User: The target is a lipocalin-like domain-containing protein from Hyphomonas: MGLNPNYAAVSGRQQVTGRWAITLPGEFNRREEEAGLCFWRPGLTIWLTAYGAEDGMTIEQRLARDRGNASPEATDMVESHEDGVGRLSYRLAETRADGVIVNGLYSYVHGEAGQVMVAAYFDSDTDLEAARKVSASITYTG

The starting nanobody, numbered sequentially along its chain: EVQLVESGGGVVQPGGSLRLSCVASRIDISGNPMAWYRQTPGNQRDWLATIPSRHAKAYADSVKGRFTVSRDNAKNTVYLQMNSLRPEDTALYYCRDLINEYWGQGTLVTVSS

Modelled complex:
């Protein structure tokens, strides 16, 4: 509801690139730059970066790399590899200098020729649920 | 006022390494997604790497395996370790706070034989 009128408001299915699509559960502001796409609303900011697959690495190898790079403080780690799509997600909190906790849900989605990293910064359990829906909705179209 | 200040640029031979730093002042970048970009004259800024948290990272294909982004939130600093540098890496390098949309002033990297 409190969207910024200086940015586009979007909802539903969004094409991220020619290879990737997502589905937004409600209205979000949208901003695009070369680093990726940002979708946000009060209490939830979602940053997506789509990028190419590393030469010679399988989806399993990319998942293992991402798992190995994750902070030992990460929680709720979930991994799958089905139907040509590998997925890894986990939560990690960062503490600001003033003591405020920033909660993130970080997701990696791997297809045969590309990958998406999603960083979702959420305030509430309801916002986390929305972030999980967005991450789960990521589809690789080729 | 808020500033992002890059440093560590310089002249290096092909195959060499440099470590860039981006120090933020008057804004706490902990928990903010930060990115590195570079720019050659007459061209748009090109994205290189994004670091949304201490450990989550993404890289452009042109720098994968050669560049590593990292951060030290206690020092309010983001780093770009650049290895195996090539002449085409010559550019002005910028950091950016992606949420607050701040840019640094840039640090020059020159790779020449």
């Amino acid at each position: 509801m409190g969207l910024n009128p200086n940015y586009a408001a979007v909802s539903g299915r969004q094409q991220v690139t020619g290879r990737w699509a997502i589905t937004l559960p409600g209205e979000f502001n949208r901003r695009e730059e070369e680093a990726g796409l940002c979708f946000w609303r009060p209490g939830l900011t979602i940053w997506l970066t789509a990028y190419g697959a590393e030469d010679g690495m399988t989806i399993e190898q990319r998942l293992a790399r991402d798992r190995g790079n994750a902070s030992p403080e990460a929680t709720d780690m979930v991994e799958s590899h089905e139907d040509g799509v590998g997925r890894l997600s986990y939560r990690l909190a960062e503490t600001r200098a003033d003591g405020v906790i920033v909660n993130g849900l970080y997701s990696y989605v791997h297809g045969e020729a590309g990958q998406v990293m999603v960083a979702a910064y959420f305030d509430s359990d309801t916002d986390l649920e929305a972030a999980r829906k967005v991450s789960a909705s990521i589809t690789y179209t080729g | 006022e808020v500033q992002l200040v890059e440093s560590g640029g310089g002249v290096v031979q092909p195959g060499g390494s440099l470590r860039l730093s981006c120090v933020a002042s008057r804004i706490d970048i902990s928990g903010n997604p930060m990115a590195w970009y570079r720019q050659t004259p007459g061209n748009q800024r090109d994205w290189l790497a994004t670091i949304p948290s201490r450990h989550a990272k993404a890289y452009a294909d042109s720098v994968k395996g050669r560049f590593t982004v990292s951060r030290d939130n206690a020092k309010n600093t983001v780093y770009l370790q650049m290895n195996s540098l090539r002449p085409e890496d010559t550019a002005l390098y910028y950091c950016r706070d992606l949420i607050n949309e701040y840019w640094g002033q840039g640090t020059l990297v020159t790779v020449s034989s």

Model: None of these binders has been made or assayed; all structures and binding effects are predictions.

User: Binder residues Ile29 and Tyr59 only graze the target's Arg96 and Tyr51, respectively. Would I29D/Y59L outcompete the starting design?

Model: Plausibly not; they look evenly matched in the predictions. Asp29 makes no lasting contact and Leu59 still grazes Tyr51, suggesting that neither side chain contributes much. The starting design remains the current lead.

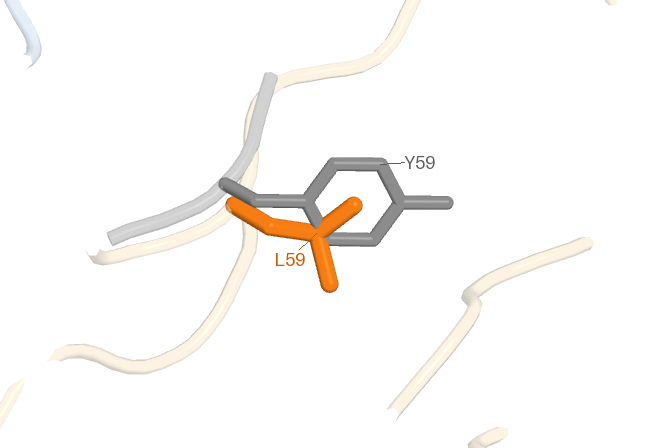
Y59L, with no target residue near enough to draw; close-ups show old side chains in gray, new ones in orange and target residues in blue. Throughout, dashed lines are the polar contacts of just the one model drawn; the text goes by what most predictions agree on, which may be fewer bonds.

User: Asp28 lies against target Arg96 and hydrogen-bonds to it and to Ala97's backbone. Gly31 skims target Glu94, Arg96, Val102 and Tyr121. How does binding shift, if at all, with D28Y/G31I?

Model: Predicted binding shifts sharply downward. The candidate has no reliable placement on the target, so contacts cannot explain the loss or single out either edit.

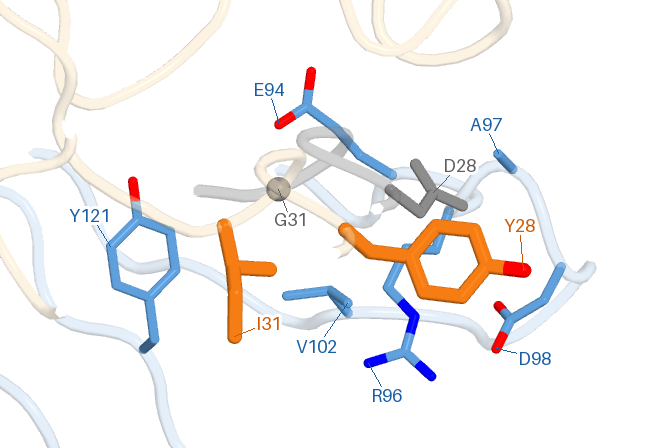
D28Y/G31I with target Glu94, Arg96, Ala97, Val102 and Tyr121.

User: Ala56 rests on target Tyr106. True or false: A56D makes the binder weaker.

Model: True, it is predicted to become much weaker, and no dependable binding arrangement emerges. Burying a negative charge against this aromatic surface may be costly.

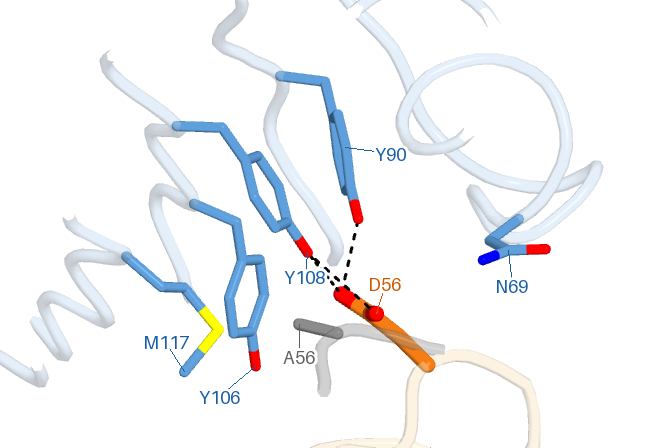
A56D with target Tyr90, Tyr106, Tyr108 and Met117.

User: Ser30 touches target Arg96 and bonds to it through its backbone. Pro52 sits against target Tyr106, Met117 and Ala119, with a backbone hydrogen bond to Tyr121. Would S30W/P52I likely compromise the hold?

Model: Yes, the modelled hold suffers badly. Trp30 engages target Glu94, while Ile52 lies against target Thr49 and Met117 without the Tyr121 bond. The added bulk may displace both loops, though either edit could be responsible.

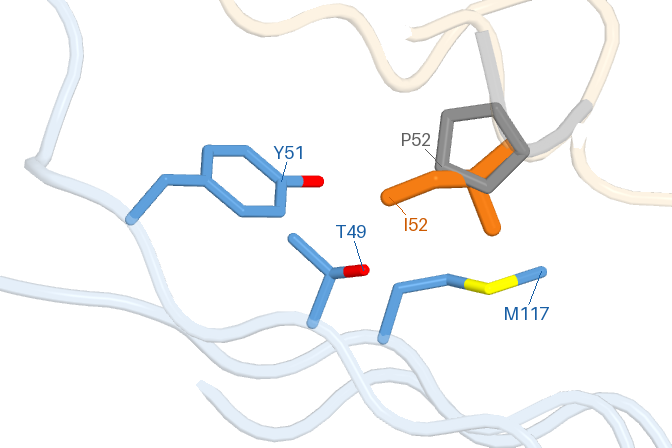
P52I, with the old binder overlaid on the new pose, beside target Thr49, Tyr51 and Met117.

User: Suppose P52A alone replaced that same proline. What would happen to binding?

Model: It is predicted to improve greatly, making this the current lead. Ala52 keeps target Tyr106, Met117 and the Tyr121 bond, giving up Ala119. Binder Asp28 also gains a salt bridge to target Arg96. A small residue without proline's rigid ring may let CDR2 settle more comfortably.

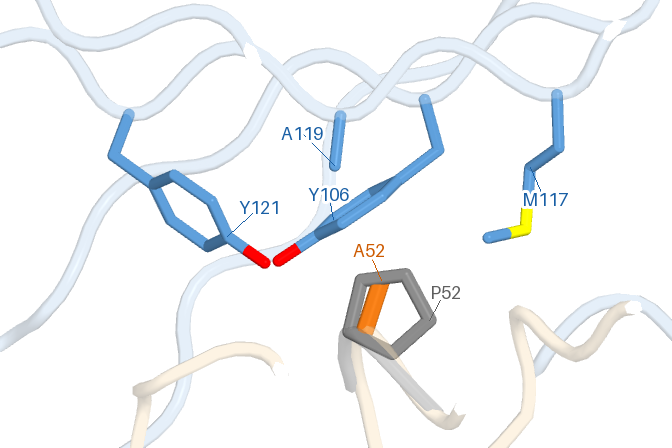
P52A with target Tyr106, Met117, Ala119 and Tyr121.

User: Ser53 leans on target Tyr106. Would S53T outcompete the current lead?

Model: No, it is expected to lose. Thr53 adds contact with target Leu92, but neighboring binder Arg54 loses its salt bridge and backbone hydrogen bond to target Glu94. The extra methyl may nudge the loop out of position.

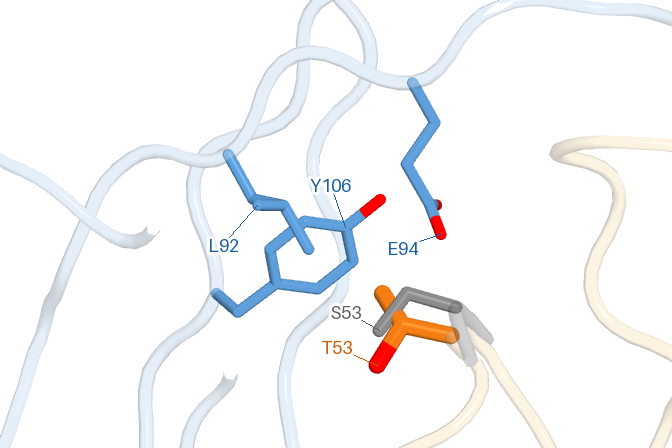
S53T with target Leu92, Glu94 and Tyr106.

User: In CDR3, Glu101 hydrogen-bonds to target Tyr7 and forms a salt bridge with Arg31. Does binding shift with E101F?

Model: It shifts downward in the prediction. Phe101 touches both residues but can form neither bond, so this site seems to reward polar pairing over simple contact.

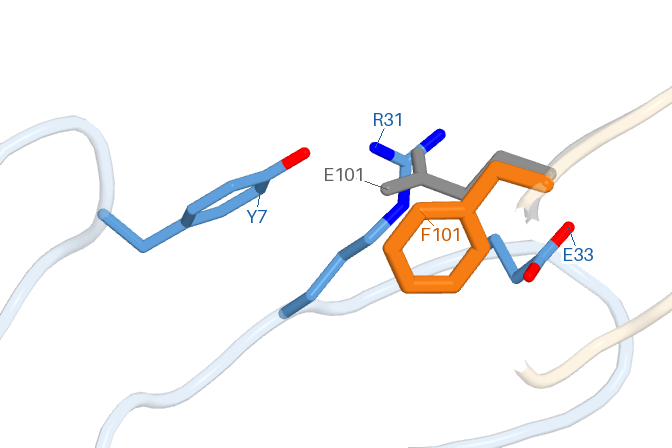
E101F with target Tyr7, Arg31 and Glu33.

User: Thr50 brushes target Ala35, Trp47, Thr49 and Met117, while Ala58 nestles against target Thr49, Tyr51 and Met117. True or false: T50H/A58S weakens binding.

Model: True, computed binding is far weaker. His50 presses on target Trp47 and hydrogen-bonds to Thr49, but Ser58 retains only Tyr51. Crowding by histidine or serine's added polarity could each be to blame.

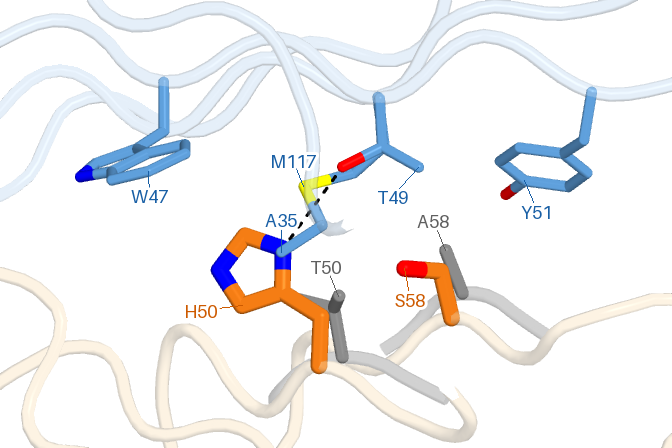
T50H/A58S with target Trp47, Thr49, Tyr51 and Met117.

User: Back to Ala56, on target Tyr106. Would A56N likely compromise the hold?

Model: Unlikely; the predicted hold stays about the same, and the current lead keeps alanine. Asn56 retains Tyr106 and adds hydrogen bonds to target Tyr90 and Tyr108, perhaps only repaying the cost of shedding water. Since asparagine resembles aspartate in size, charge probably explains the A56D result.

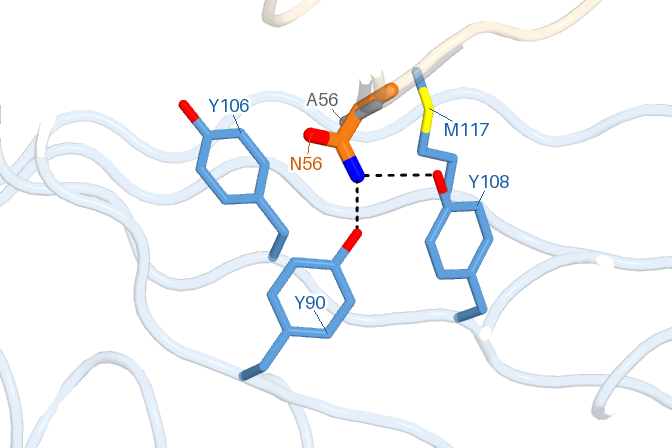
A56N with target Tyr90, Tyr106 and Tyr108.

User: Leu98 fits against target Ala35 and Trp47, and its backbone bonds to Arg31. Suppose L98M were introduced. What would happen?

Model: Binding is expected to weaken. Met98 keeps the same partners, so the contacts offer little explanation. Branched leucine may simply fit better than flexible methionine.

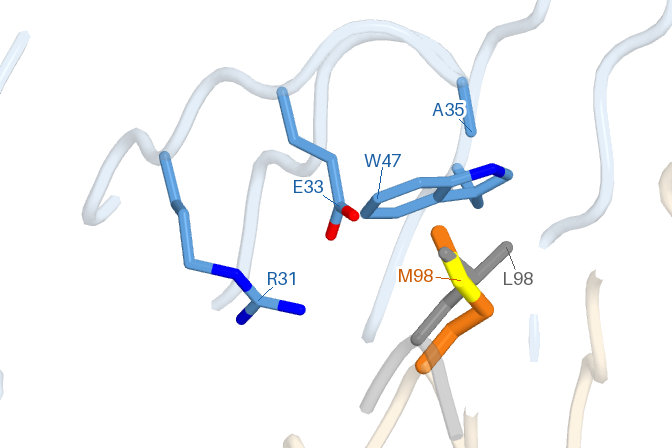
L98M with target Arg31, Ala35 and Trp47.

User: In the current lead, Ser30 hydrogen-bonds to the backbone of target Ala97. Would S30V outcompete it?

Model: Yes, it is predicted to, and it becomes the current lead. Val30 settles against target Glu94, Arg96 and Val102, with a backbone bond to Arg96. Binder Arg71 and Asn73 also gain polar links to Glu94. A compact, branched side chain probably suits the shallow surface formed by Val102 and the charged residues' carbon stems.

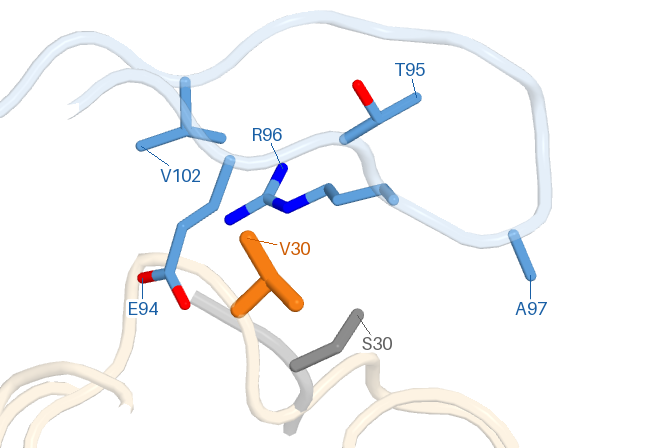
S30V with target Glu94, Arg96, Ala97 and Val102.

User: With Val30 on that patch, how does binding shift, if at all, with V30W?

Model: Modelled binding falls steeply. Trp30 touches target Glu94, Thr95 and Arg96 but loses Val102 and the backbone bond. The ring seems too large here, consistent with the S30W/P52I candidate.

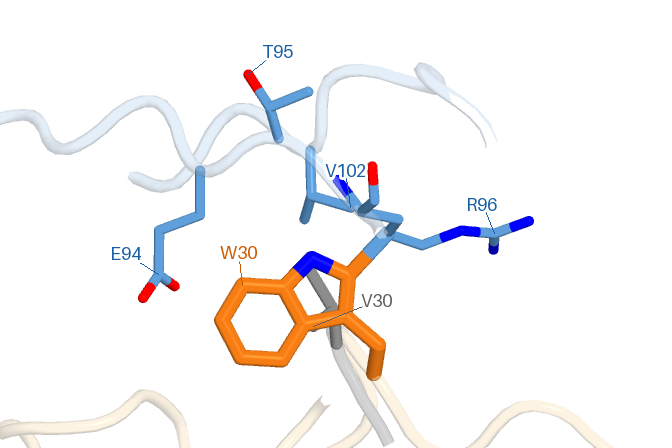
V30W with target Glu94, Thr95, Arg96 and Val102.

User: Gly31 lightly contacts target Arg96, Val102 and Tyr121, as Tyr59 does target Tyr51. True or false: G31L/Y59F makes a weaker binder.

Model: True, a far weaker one by prediction. Leu31 reaches Val102, but binder Val30 loses its contact with target Glu94 and its bond to target Arg96. Phe59 still only grazes Tyr51. Replacing glycine is the likelier cause, although this pair cannot establish that.

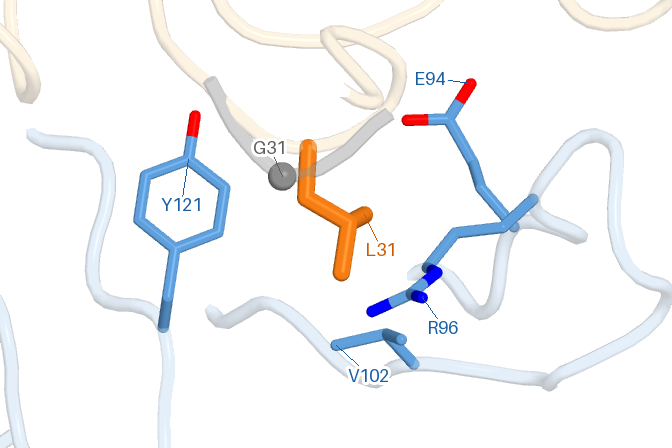
G31L with target Glu94, Arg96, Val102 and Tyr121.

User: Asp28 now touches target Arg96 and bonds to Ala97's backbone. Would D28E/G31R, which also replaces that glycine, likely compromise the hold?

Model: Yes, the expected hold is much looser. Glu28 keeps those contacts but sits near the target's negative Asp98. Arg31 meets target Val102 and Tyr121 and forms a salt bridge with Asp123, yet binder Val30 again loses its backbone bond. Repulsion or loop distortion may outweigh the new bridge.

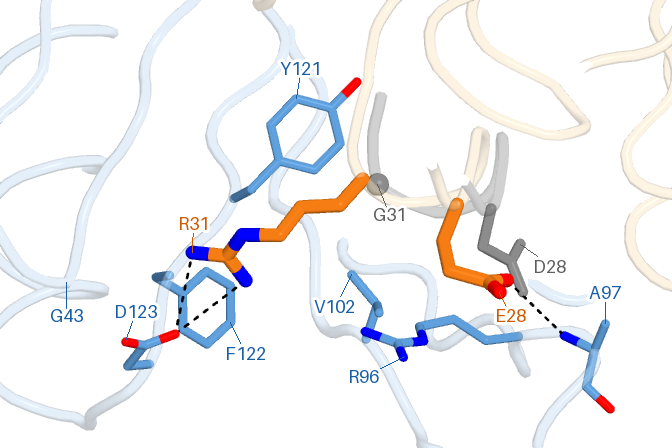
D28E/G31R with target Arg96, Ala97, Val102, Tyr121 and Asp123.

User: Pro33 rests on target Trp47 and Tyr121. His55 touches target Ala70 and Ser71 and bonds to Asn69's backbone. Suppose P33V/H55T were introduced. What would happen?

Model: Predicted binding improves, and this candidate becomes the current lead. Val33 keeps proline's partners, while binder Asn32 gains a backbone bond to Tyr121. Thr55 tucks against target Asn69, Ala70, Tyr90 and Leu92, hydrogen-bonding to Tyr90. Threonine's methyl and hydroxyl may suit that partly polar pocket, or removing proline may relax CDR1; the effects cannot be separated.

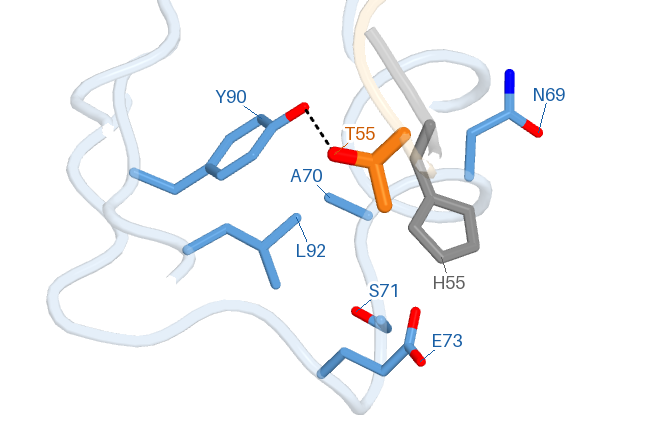
H55T with target Asn69, Ala70, Tyr90 and Leu92.

User: Val30 now contacts target Glu94, Thr95, Arg96 and Val102, while Arg54 forms salt bridges with target Glu73 and Glu94. Would V30S/R54I outcompete the current lead?

Model: No, it is predicted to lose. Ser30 touches only target Arg96. Ile54 reaches target Leu92 and keeps a backbone bond to Glu94, but both bridges vanish. Undoing the helpful valine and removing the positive charge could both contribute.

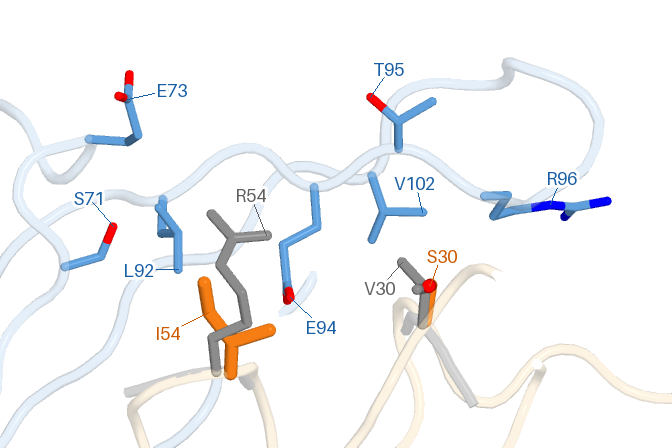
V30S/R54I with target Glu73, Leu92, Glu94, Arg96 and Val102.

User: Val30 covers that same patch, and Asn32's backbone bonds to target Tyr121. How does binding shift, if at all, with V30T/N32V?

Model: Computed binding hardly shifts, so the current lead stands. Thr30 keeps contact with target Glu94, Arg96 and Val102, Val32 only skims Tyr121, and both positions lose their backbone bonds. Threonine's valine-like shape may preserve enough of the fit.

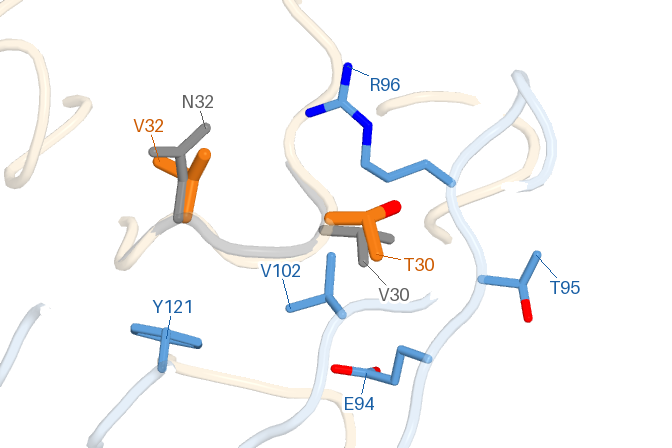
V30T/N32V with target Glu94, Arg96, Val102 and Tyr121.

User: Which design comes out best overall?

Model: The one carrying S30V/P33V/P52A/H55T. It is predicted to bind far better than the start, with a confidently modelled interface: EVQLVESGGGVVQPGGSLRLSCVASRIDIVGNVMAWYRQTPGNQRDWLATIASRTAKAYADSVKGRFTVSRDNAKNTVYLQMNSLRPEDTALYYCRDLINEYWGQGTLVTVSS

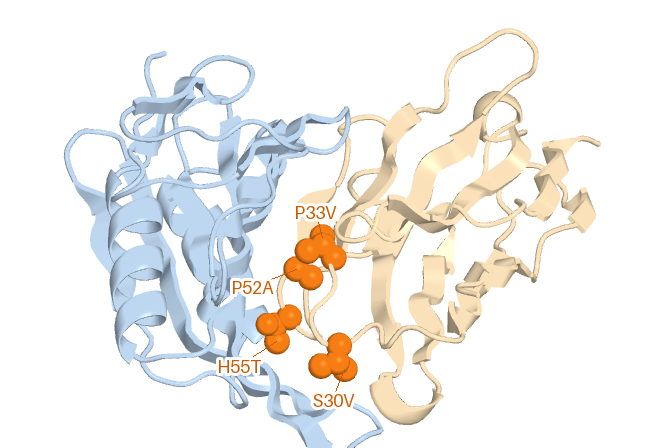
The final complex, with the target pale blue, the binder pale orange and side chains that differ from the start as orange spheres.

User: What does this target want from a binder?

Model: The predictions favor compact side chains against the target's strands. In CDR1, that means a small branched residue at 30 beside target Val102, and probably glycine at 31, although its replacements all come paired with other edits. In CDR2, alanine at 52 suits the surface around target Met117 and Tyr121, alongside binder Ser53, Ala58 and a small neutral residue at 56. Binder Val33 and Thr55 are favored as a pair.

Charge pairing supports this fit: binder Arg54 meets target Glu73 and Glu94, and binder Glu101 meets target Arg31. Leucine beats methionine at binder position 98, against target Trp47.

The predictions argue against tryptophan at 30, threonine at 53 and aspartate at 56 and, less directly, against bulk at 31, 50 and 52. Extra hydrogen bonds or salt bridges do not guarantee a predicted gain, especially when neighboring residues lose their own contacts.